Researcher: A tryptophan in a loop is the most distinctive residue of this site, a broad aromatic surface among smaller and charged neighbours. The target is a thioredoxin-like fold domain-containing protein from Bacteria candidate phyla, and the binder is a 68-residue minibinder. What are the starting sequences?
Target sequence: MKKVILLFGNWSKESQEVKEFWLKMKKTKKFDLKIFDVSTKEGADLMDRYEVSVIPVTIIDGEIKFIGIPDIKTVEEIFDEEG
Starting binder sequence: SKEEKAALAVELAKTADPEFADEPAVILLRVIYRDDPTEEEIREAFERVARFFENNPEALEKLRELRQ

The two are predicted to dock like this:
């Protein structure tokens, strides 16, 4: 239902923390999760499309929702809207 | 060769300043993978990254090699 895209860099500690956060969320919540390393063409194209040069970036349903570590309260609000 | 340039860009950024590697690396990755970038887009990206490395002549030399 929700479509979550994470843009991360494998060299970035903060990126790895956010990647682990979303992977844990996937174990308990139903959503589509796609993770792209910005050092690949697909990841770089997404960074270019959204016009961002900062990682990690979380895009939910086509909108940038978080830069850096997601705010837990905001994440809960977003996922509470599931019917 | 773009994938080779991408790997070099990440290694260069890690060498220059590990705490700030994210921004210069992403700037380079975006322009490296961009389809048909303009000369101005390329110049601006590389000049931006050069400012991160202004006190690191080895990094600036590698940056020039990468631009080729």

Modeller: Everything here, structures and outcomes alike, comes from computational prediction, not from measurement. In the starting model, the target's Trp11 meets the binder's Val10 and Lys14 from helix 1 and Ala25 from helix 2, and Asp22 hydrogen-bonds to it. Further along helix 2, Leu29 lies against the target's Val38 and Ser39, Arg30 reaches Met47 and Asp48, and Tyr33 covers Thr40, Lys41 and Ala44. In the loop that follows, Arg34 forms a salt bridge with the target's Asp48, and Asp35 forms one with its Lys41.

Researcher: Start at the edge, on helix 1. What does K2R do?

Modeller: With K2R, the candidate scores above the incumbent, so the edit is carried forward. The binder's Lys2 has no lasting contact with the target. Arg2 comes near the target's Lys41, but both are positively charged, which should not help by itself. The contacts therefore leave the gain unexplained.

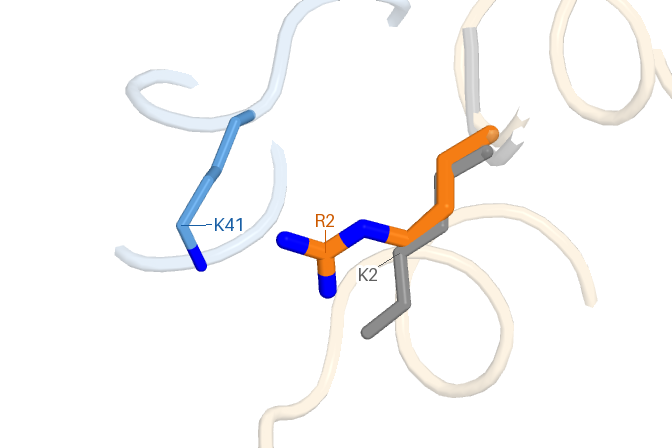
K2R on the binder, with the old side chain in gray, the new one in orange and the target's Lys41 in blue. In every panel, a dashed line is a polar contact in that particular model; the discussion ignores those that don't recur across predictions.

Researcher: Asp22 hydrogen-bonds to the tryptophan. What if the acid stays but gets longer, as in D22E?

Modeller: D22E scores below the incumbent, which stays in place. Glu22 still touches the target's Ile55, but its hydrogen bond moves from Trp11 to Ser12, and it now sits near the target's Glu14, another negative charge. The extra length probably costs the acid its place beside Trp11.

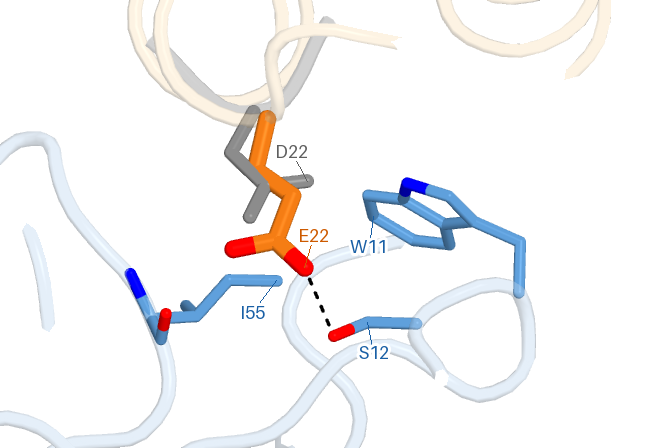
D22E on the binder, beside the target's Trp11, Ser12 and Ile55.

Researcher: Next, the loop after helix 2. R34F swaps a charge for an aromatic ring. How does it fare?

Modeller: Computed binding goes down sharply with R34F, and the edit is dropped. Arg34 pairs with the target's Asp48, while Phe34 hardly reaches that residue. The binder's Arg30 also loses its packing against Asp48 and its hydrogen bond to the target's Ser53. A likely reason is that a neutral ring cannot answer the aspartate's charge.

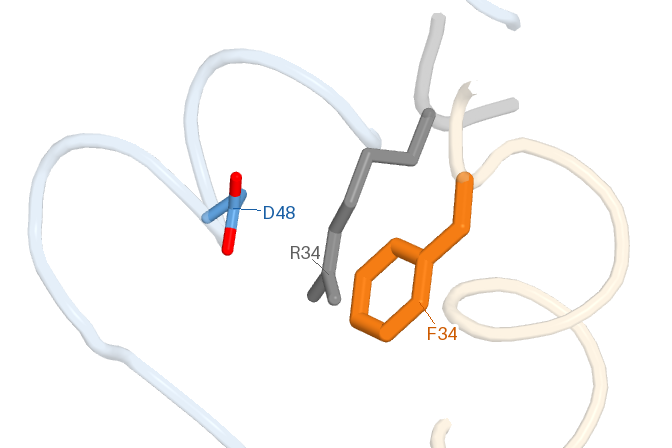
R34F on the binder, with the target's Asp48.

Researcher: Arg30 reaches toward the same aspartate. What about R30M?

Modeller: R30M scores above the incumbent and is kept. The salt bridge to the target's Asp48 and the hydrogen bond to Ser53 both go, yet Met30 still packs against Met47 and Asp48, and now against Ser53 too. Losses appear elsewhere: the binder's Val26 no longer touches Met47, and Asp22 lies closer to the target's Glu14. A flexible, nonpolar side chain may simply suit Met47 better, while Arg34 still pairs with Asp48.

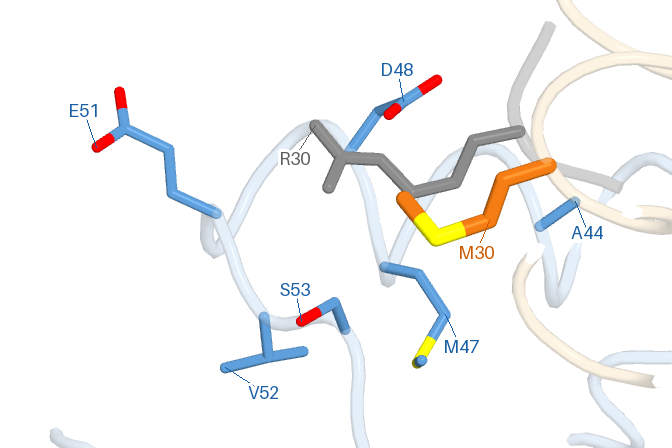
R30M on the binder, among the target's Ala44, Met47, Asp48, Glu51, Val52 and Ser53.

Researcher: Now three edits at once: V10F, L29N and M30Q. Does the interface tolerate them?

Modeller: Together, they score far below the incumbent and are rejected. In the incumbent, the binder's Val10 packs against Trp11, Leu29 against Trp11, Val38 and Ser39, and Met30 against Met47, Asp48 and Ser53. The prediction can't place the new side chains reliably, so no new contacts can be read. Two of the edits put polar groups where nonpolar ones had packed, which may contribute, but this candidate cannot divide the blame.

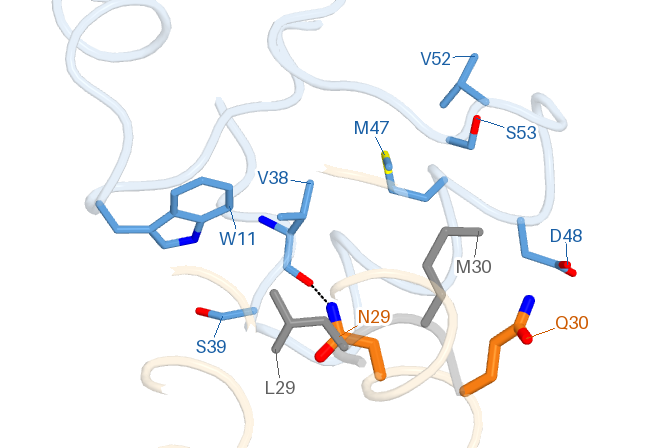
L29N and M30Q on the binder, near the target's Trp11, Val38, Ser39, Met47, Asp48, Val52 and Ser53.

Researcher: Then take position 29 alone. Is there room for a ring, with L29Y?

Modeller: L29Y makes computed binding go down by a large margin, and Leu29 stays. The leucine touches the target's Trp11, Val38 and Ser39; the position of Tyr29 is too uncertain to say what it touches. Its greater bulk may not fit here.

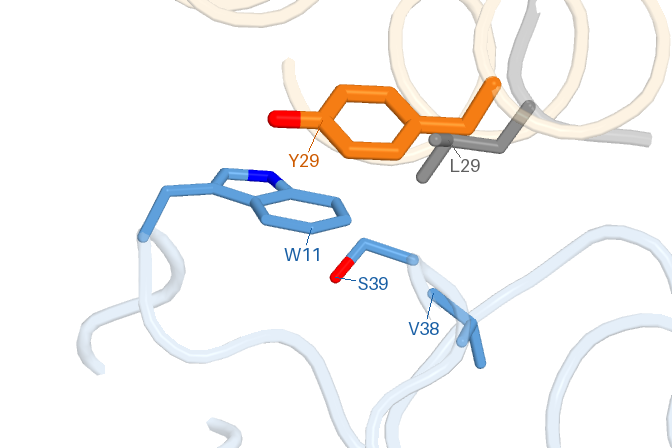
L29Y on the binder, facing the target's Trp11, Val38 and Ser39.

Researcher: If bulk is a worry, what about going smaller with L29V?

Modeller: L29V also scores far below the incumbent, so it goes no further. This time the contacts are readable: Val29 keeps the target's Ser39 but loses Trp11 and Val38. Valine is just as nonpolar but shorter, so reach is the probable shortfall.

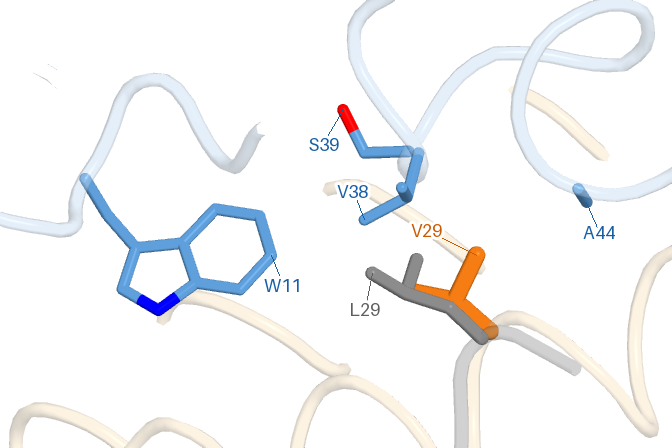
L29V on the binder, with the target's Trp11, Val38, Ser39 and Ala44.

Researcher: Methionine is nonpolar and long. What happens with L29M alongside A6Q and R34Y?

Modeller: The trio scores far below the incumbent and is set aside. Ala6, on helix 1, only grazes the target's Ser39, so the larger stakes are Leu29's packing and Arg34's salt bridge with Asp48. None of the new side chains has a dependable position. Losing the positive charge at 34 is a plausible factor, as R34F alone also fails, but the effect of L29M stays hidden.

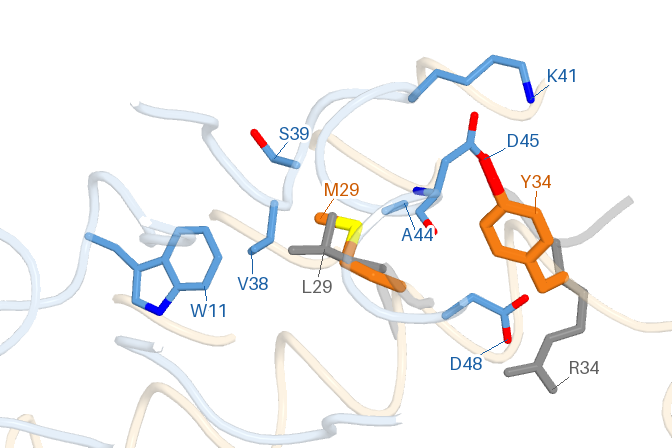
L29M and R34Y on the binder, near the target's Trp11, Val38, Ser39, Lys41, Ala44, Asp45 and Asp48.

Researcher: Back to the tryptophan. Consider D22V, A25W and M30K together.

Modeller: Computed binding goes down steeply for this combination, and the incumbent holds. Asp22 hydrogen-bonds to the target's Trp11 and Ser12, the small Ala25 sits against Trp11, and Met30 covers Met47, Asp48 and Ser53. The replacements have no trustworthy placement. Valine cannot make the side-chain hydrogen bonds that aspartate makes, which may matter, but the edits cannot be separated.

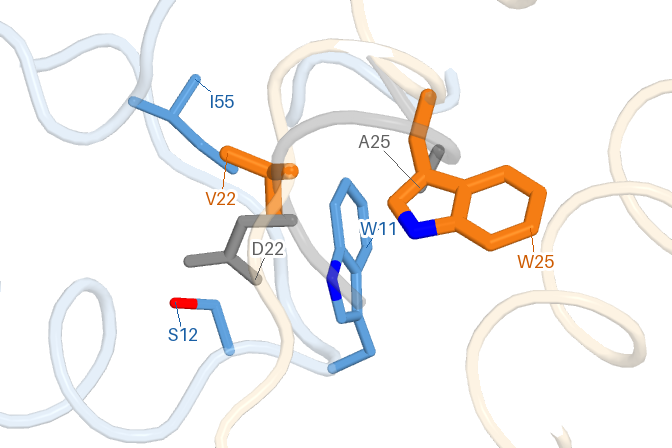
D22V and A25W on the binder, laid onto the earlier design's pose, with the target's Trp11, Ser12 and Ile55.

Researcher: And A6F, L29K and R34M?

Modeller: Those edits also score far below the incumbent, and none is retained. They replace a small residue that brushes Ser39, the leucine packed on Trp11, Val38 and Ser39, and the arginine paired with Asp48. Again, the model gives no reliable view of the new side chains. One reasonable inference is that a charged lysine is a poor stand-in for leucine against nonpolar neighbours, though its share of the drop is unknown.

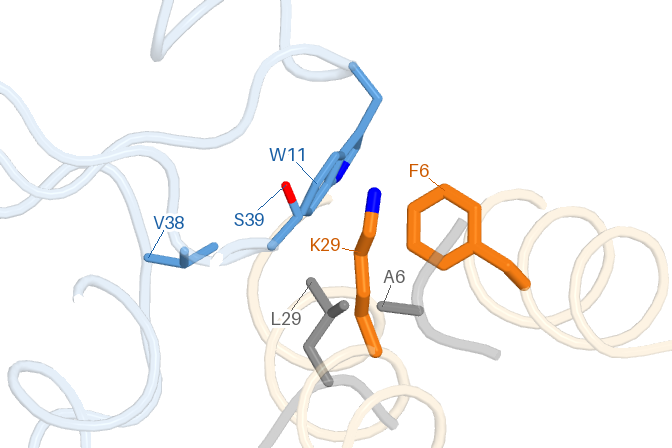
A6F and L29K on the binder, near the target's Trp11, Val38 and Ser39.

Researcher: M30Q appeared earlier in a group. What does it do alone?

Modeller: Alone, M30Q scores far below the incumbent, so Met30 remains. Gln30 still packs against the target's Met47, and its side chain gains a hydrogen bond to the backbone of Val52, but the packing against Asp48 and Ser53 goes. The new hydrogen bond apparently doesn't repay the lost nonpolar packing. This also shows that M30Q is damaging without the edits that accompanied it before.

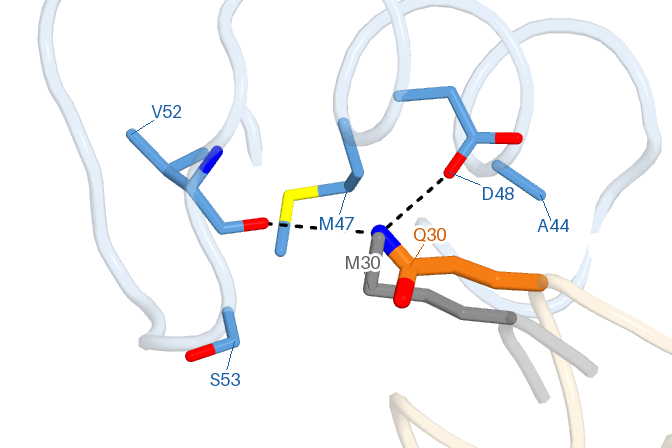
M30Q on the binder, with the target's Ala44, Met47, Asp48, Val52 and Ser53.

Researcher: Another set: K14Q on helix 1, P24I on helix 2 and R51P on helix 3. Where does it land?

Modeller: This candidate scores above the incumbent, and all three edits are carried forward. Only position 14 touches the target, and Gln14 packs on Trp11 just as Lys14 does. Positions 24 and 51 have no lasting target contact before or after. The contacts don't explain the gain, and no single edit can claim it.

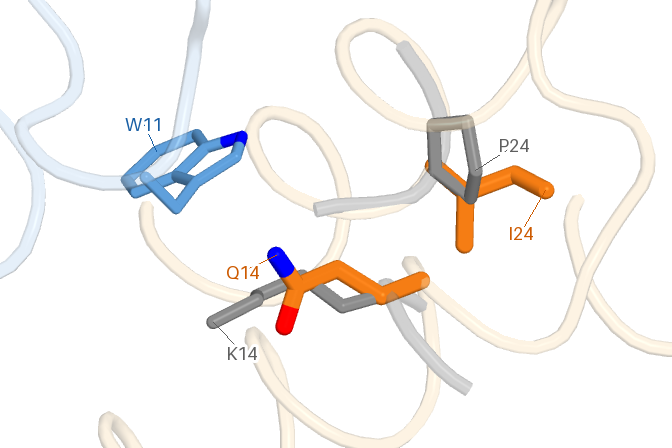
K14Q and P24I on the binder, with the target's Trp11.

Researcher: What about V31I, on helix 2 but away from the target?

Modeller: V31I scores level with the incumbent and isn't adopted. Neither Val31 nor Ile31 holds a contact with the target, and the swap keeps a nonpolar side chain of similar shape, so a flat result is unsurprising.

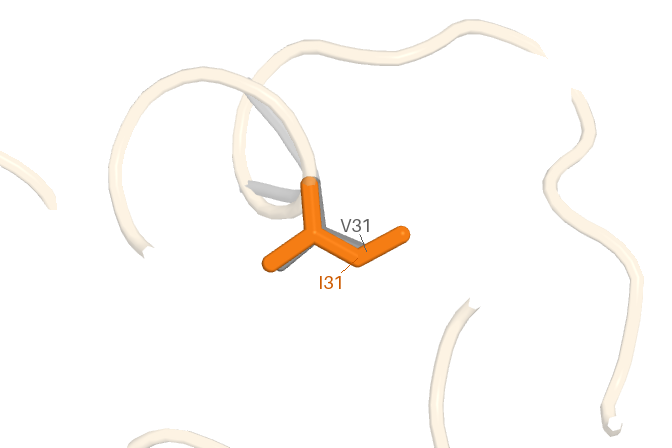
V31I on the binder, with no target residue close enough to be drawn.

Researcher: K62L, on helix 4, is a bigger change in character. Does it register?

Modeller: Hardly: K62L leaves computed binding about where it is, and the incumbent stands. Position 62 has no steady contact with the target in either form, so trading charge for a nonpolar side chain changes nothing visible at the interface.

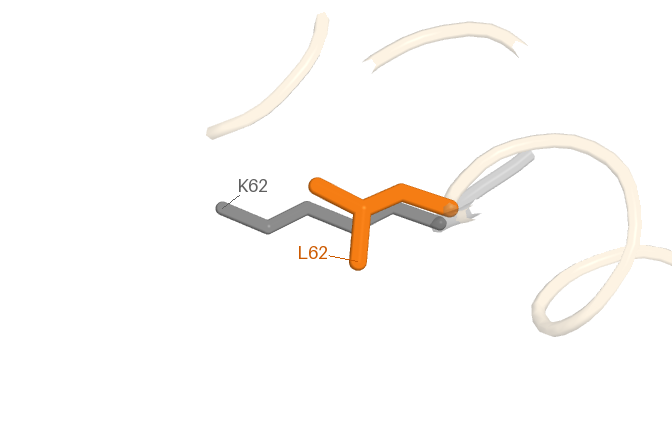
K62L on the binder, with no target residue close enough to be drawn.

Researcher: Try methionine at 29 again, now in L29M, Y33H and R34K.

Modeller: The set scores far below the incumbent and is discarded. Met29 keeps the target's Ser39 but loses Trp11 and Val38. His33 retains every contact listed for Tyr33, including the hydrogen bonds with Ser39 and Lys41. Lys34 keeps the positive charge but not the salt bridge with Asp48. The visible losses are thus at 29 and 34, though the edits remain untested singly.

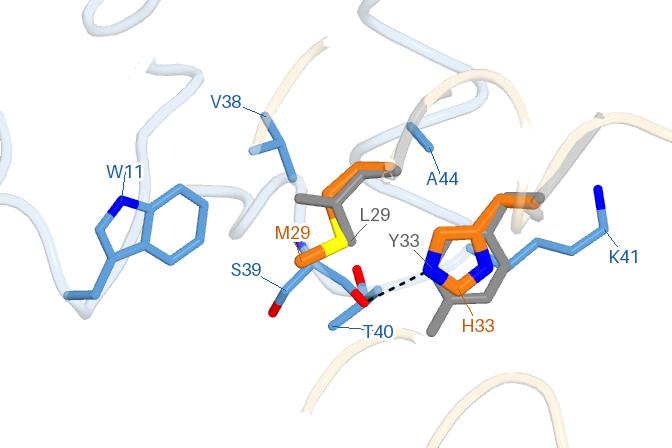
L29M and Y33H on the binder, near the target's Trp11, Val38, Ser39, Thr40, Lys41 and Ala44.

Researcher: Last, L29F, R34H and D35W. What do they do?

Modeller: Together they score far below the incumbent, which is unchanged. At stake are Leu29's packing and two salt bridges, Arg34 with the target's Asp48 and Asp35 with its Lys41. The new side chains can't be placed with confidence. Tryptophan carries no charge to pair with Lys41, a possible contributor, but the blame can't be assigned.

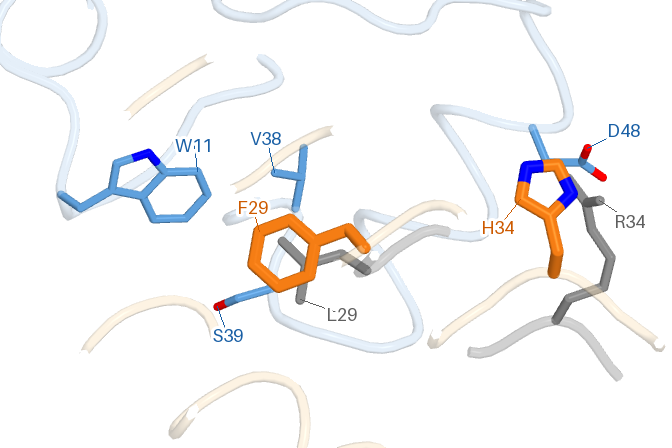
L29F and R34H on the binder, near the target's Trp11, Val38, Ser39 and Asp48.

Researcher: So which design finishes as the overall best?

Modeller: The one carrying K2R, R30M, K14Q, P24I and R51P. It scores far above the start, though whether it truly binds is unknown.
Final binder sequence: SREEKAALAVELAQTADPEFADEIAVILLMVIYRDDPTEEEIREAFERVAPFFENNPEALEKLRELRQ

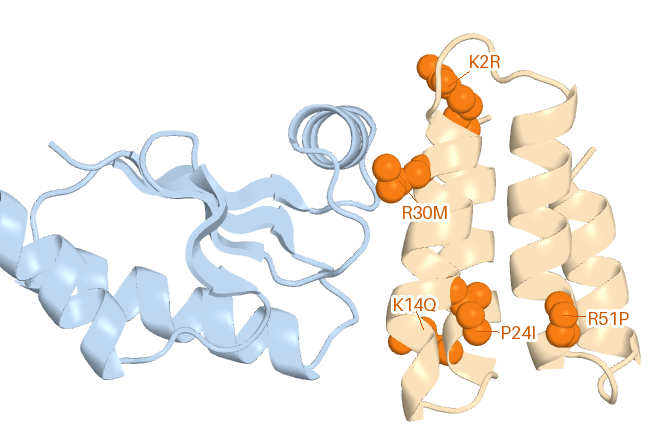
The whole final complex, with the target in pale blue, the binder in pale orange and the side chains that differ from the start as orange spheres.

Researcher: What, then, does this target want from a binder?

Modeller: The predictions favor a nonpolar helix face with charged or polar groups at chosen points. Position 29 wants leucine, which spans the target's Trp11, Val38 and Ser39. Tyrosine and valine each fail there alone; asparagine, lysine, methionine and phenylalanine appear only in failing groups. Position 30 favors methionine against Met47: arginine is workable but scores lower, and glutamine fails alone.

Around Trp11, the modelled interface uses Val10, Ala25 and either lysine or glutamine at 14, while Asp22 supplies a hydrogen bond that the longer glutamate redirects.

At 34, keep arginine for Asp48. Phenylalanine fails alone, and even lysine loses the salt bridge, though only in a group. Asp35 pairs with Lys41, and Tyr33 covers the surface nearby; neither has been tested by itself. Arg2 helps for reasons the contacts don't show.

Above all, avoid polar or short side chains in the nonpolar patches, and don't give up the charge facing Asp48. Away from the interface, single swaps such as V31I and K62L change little.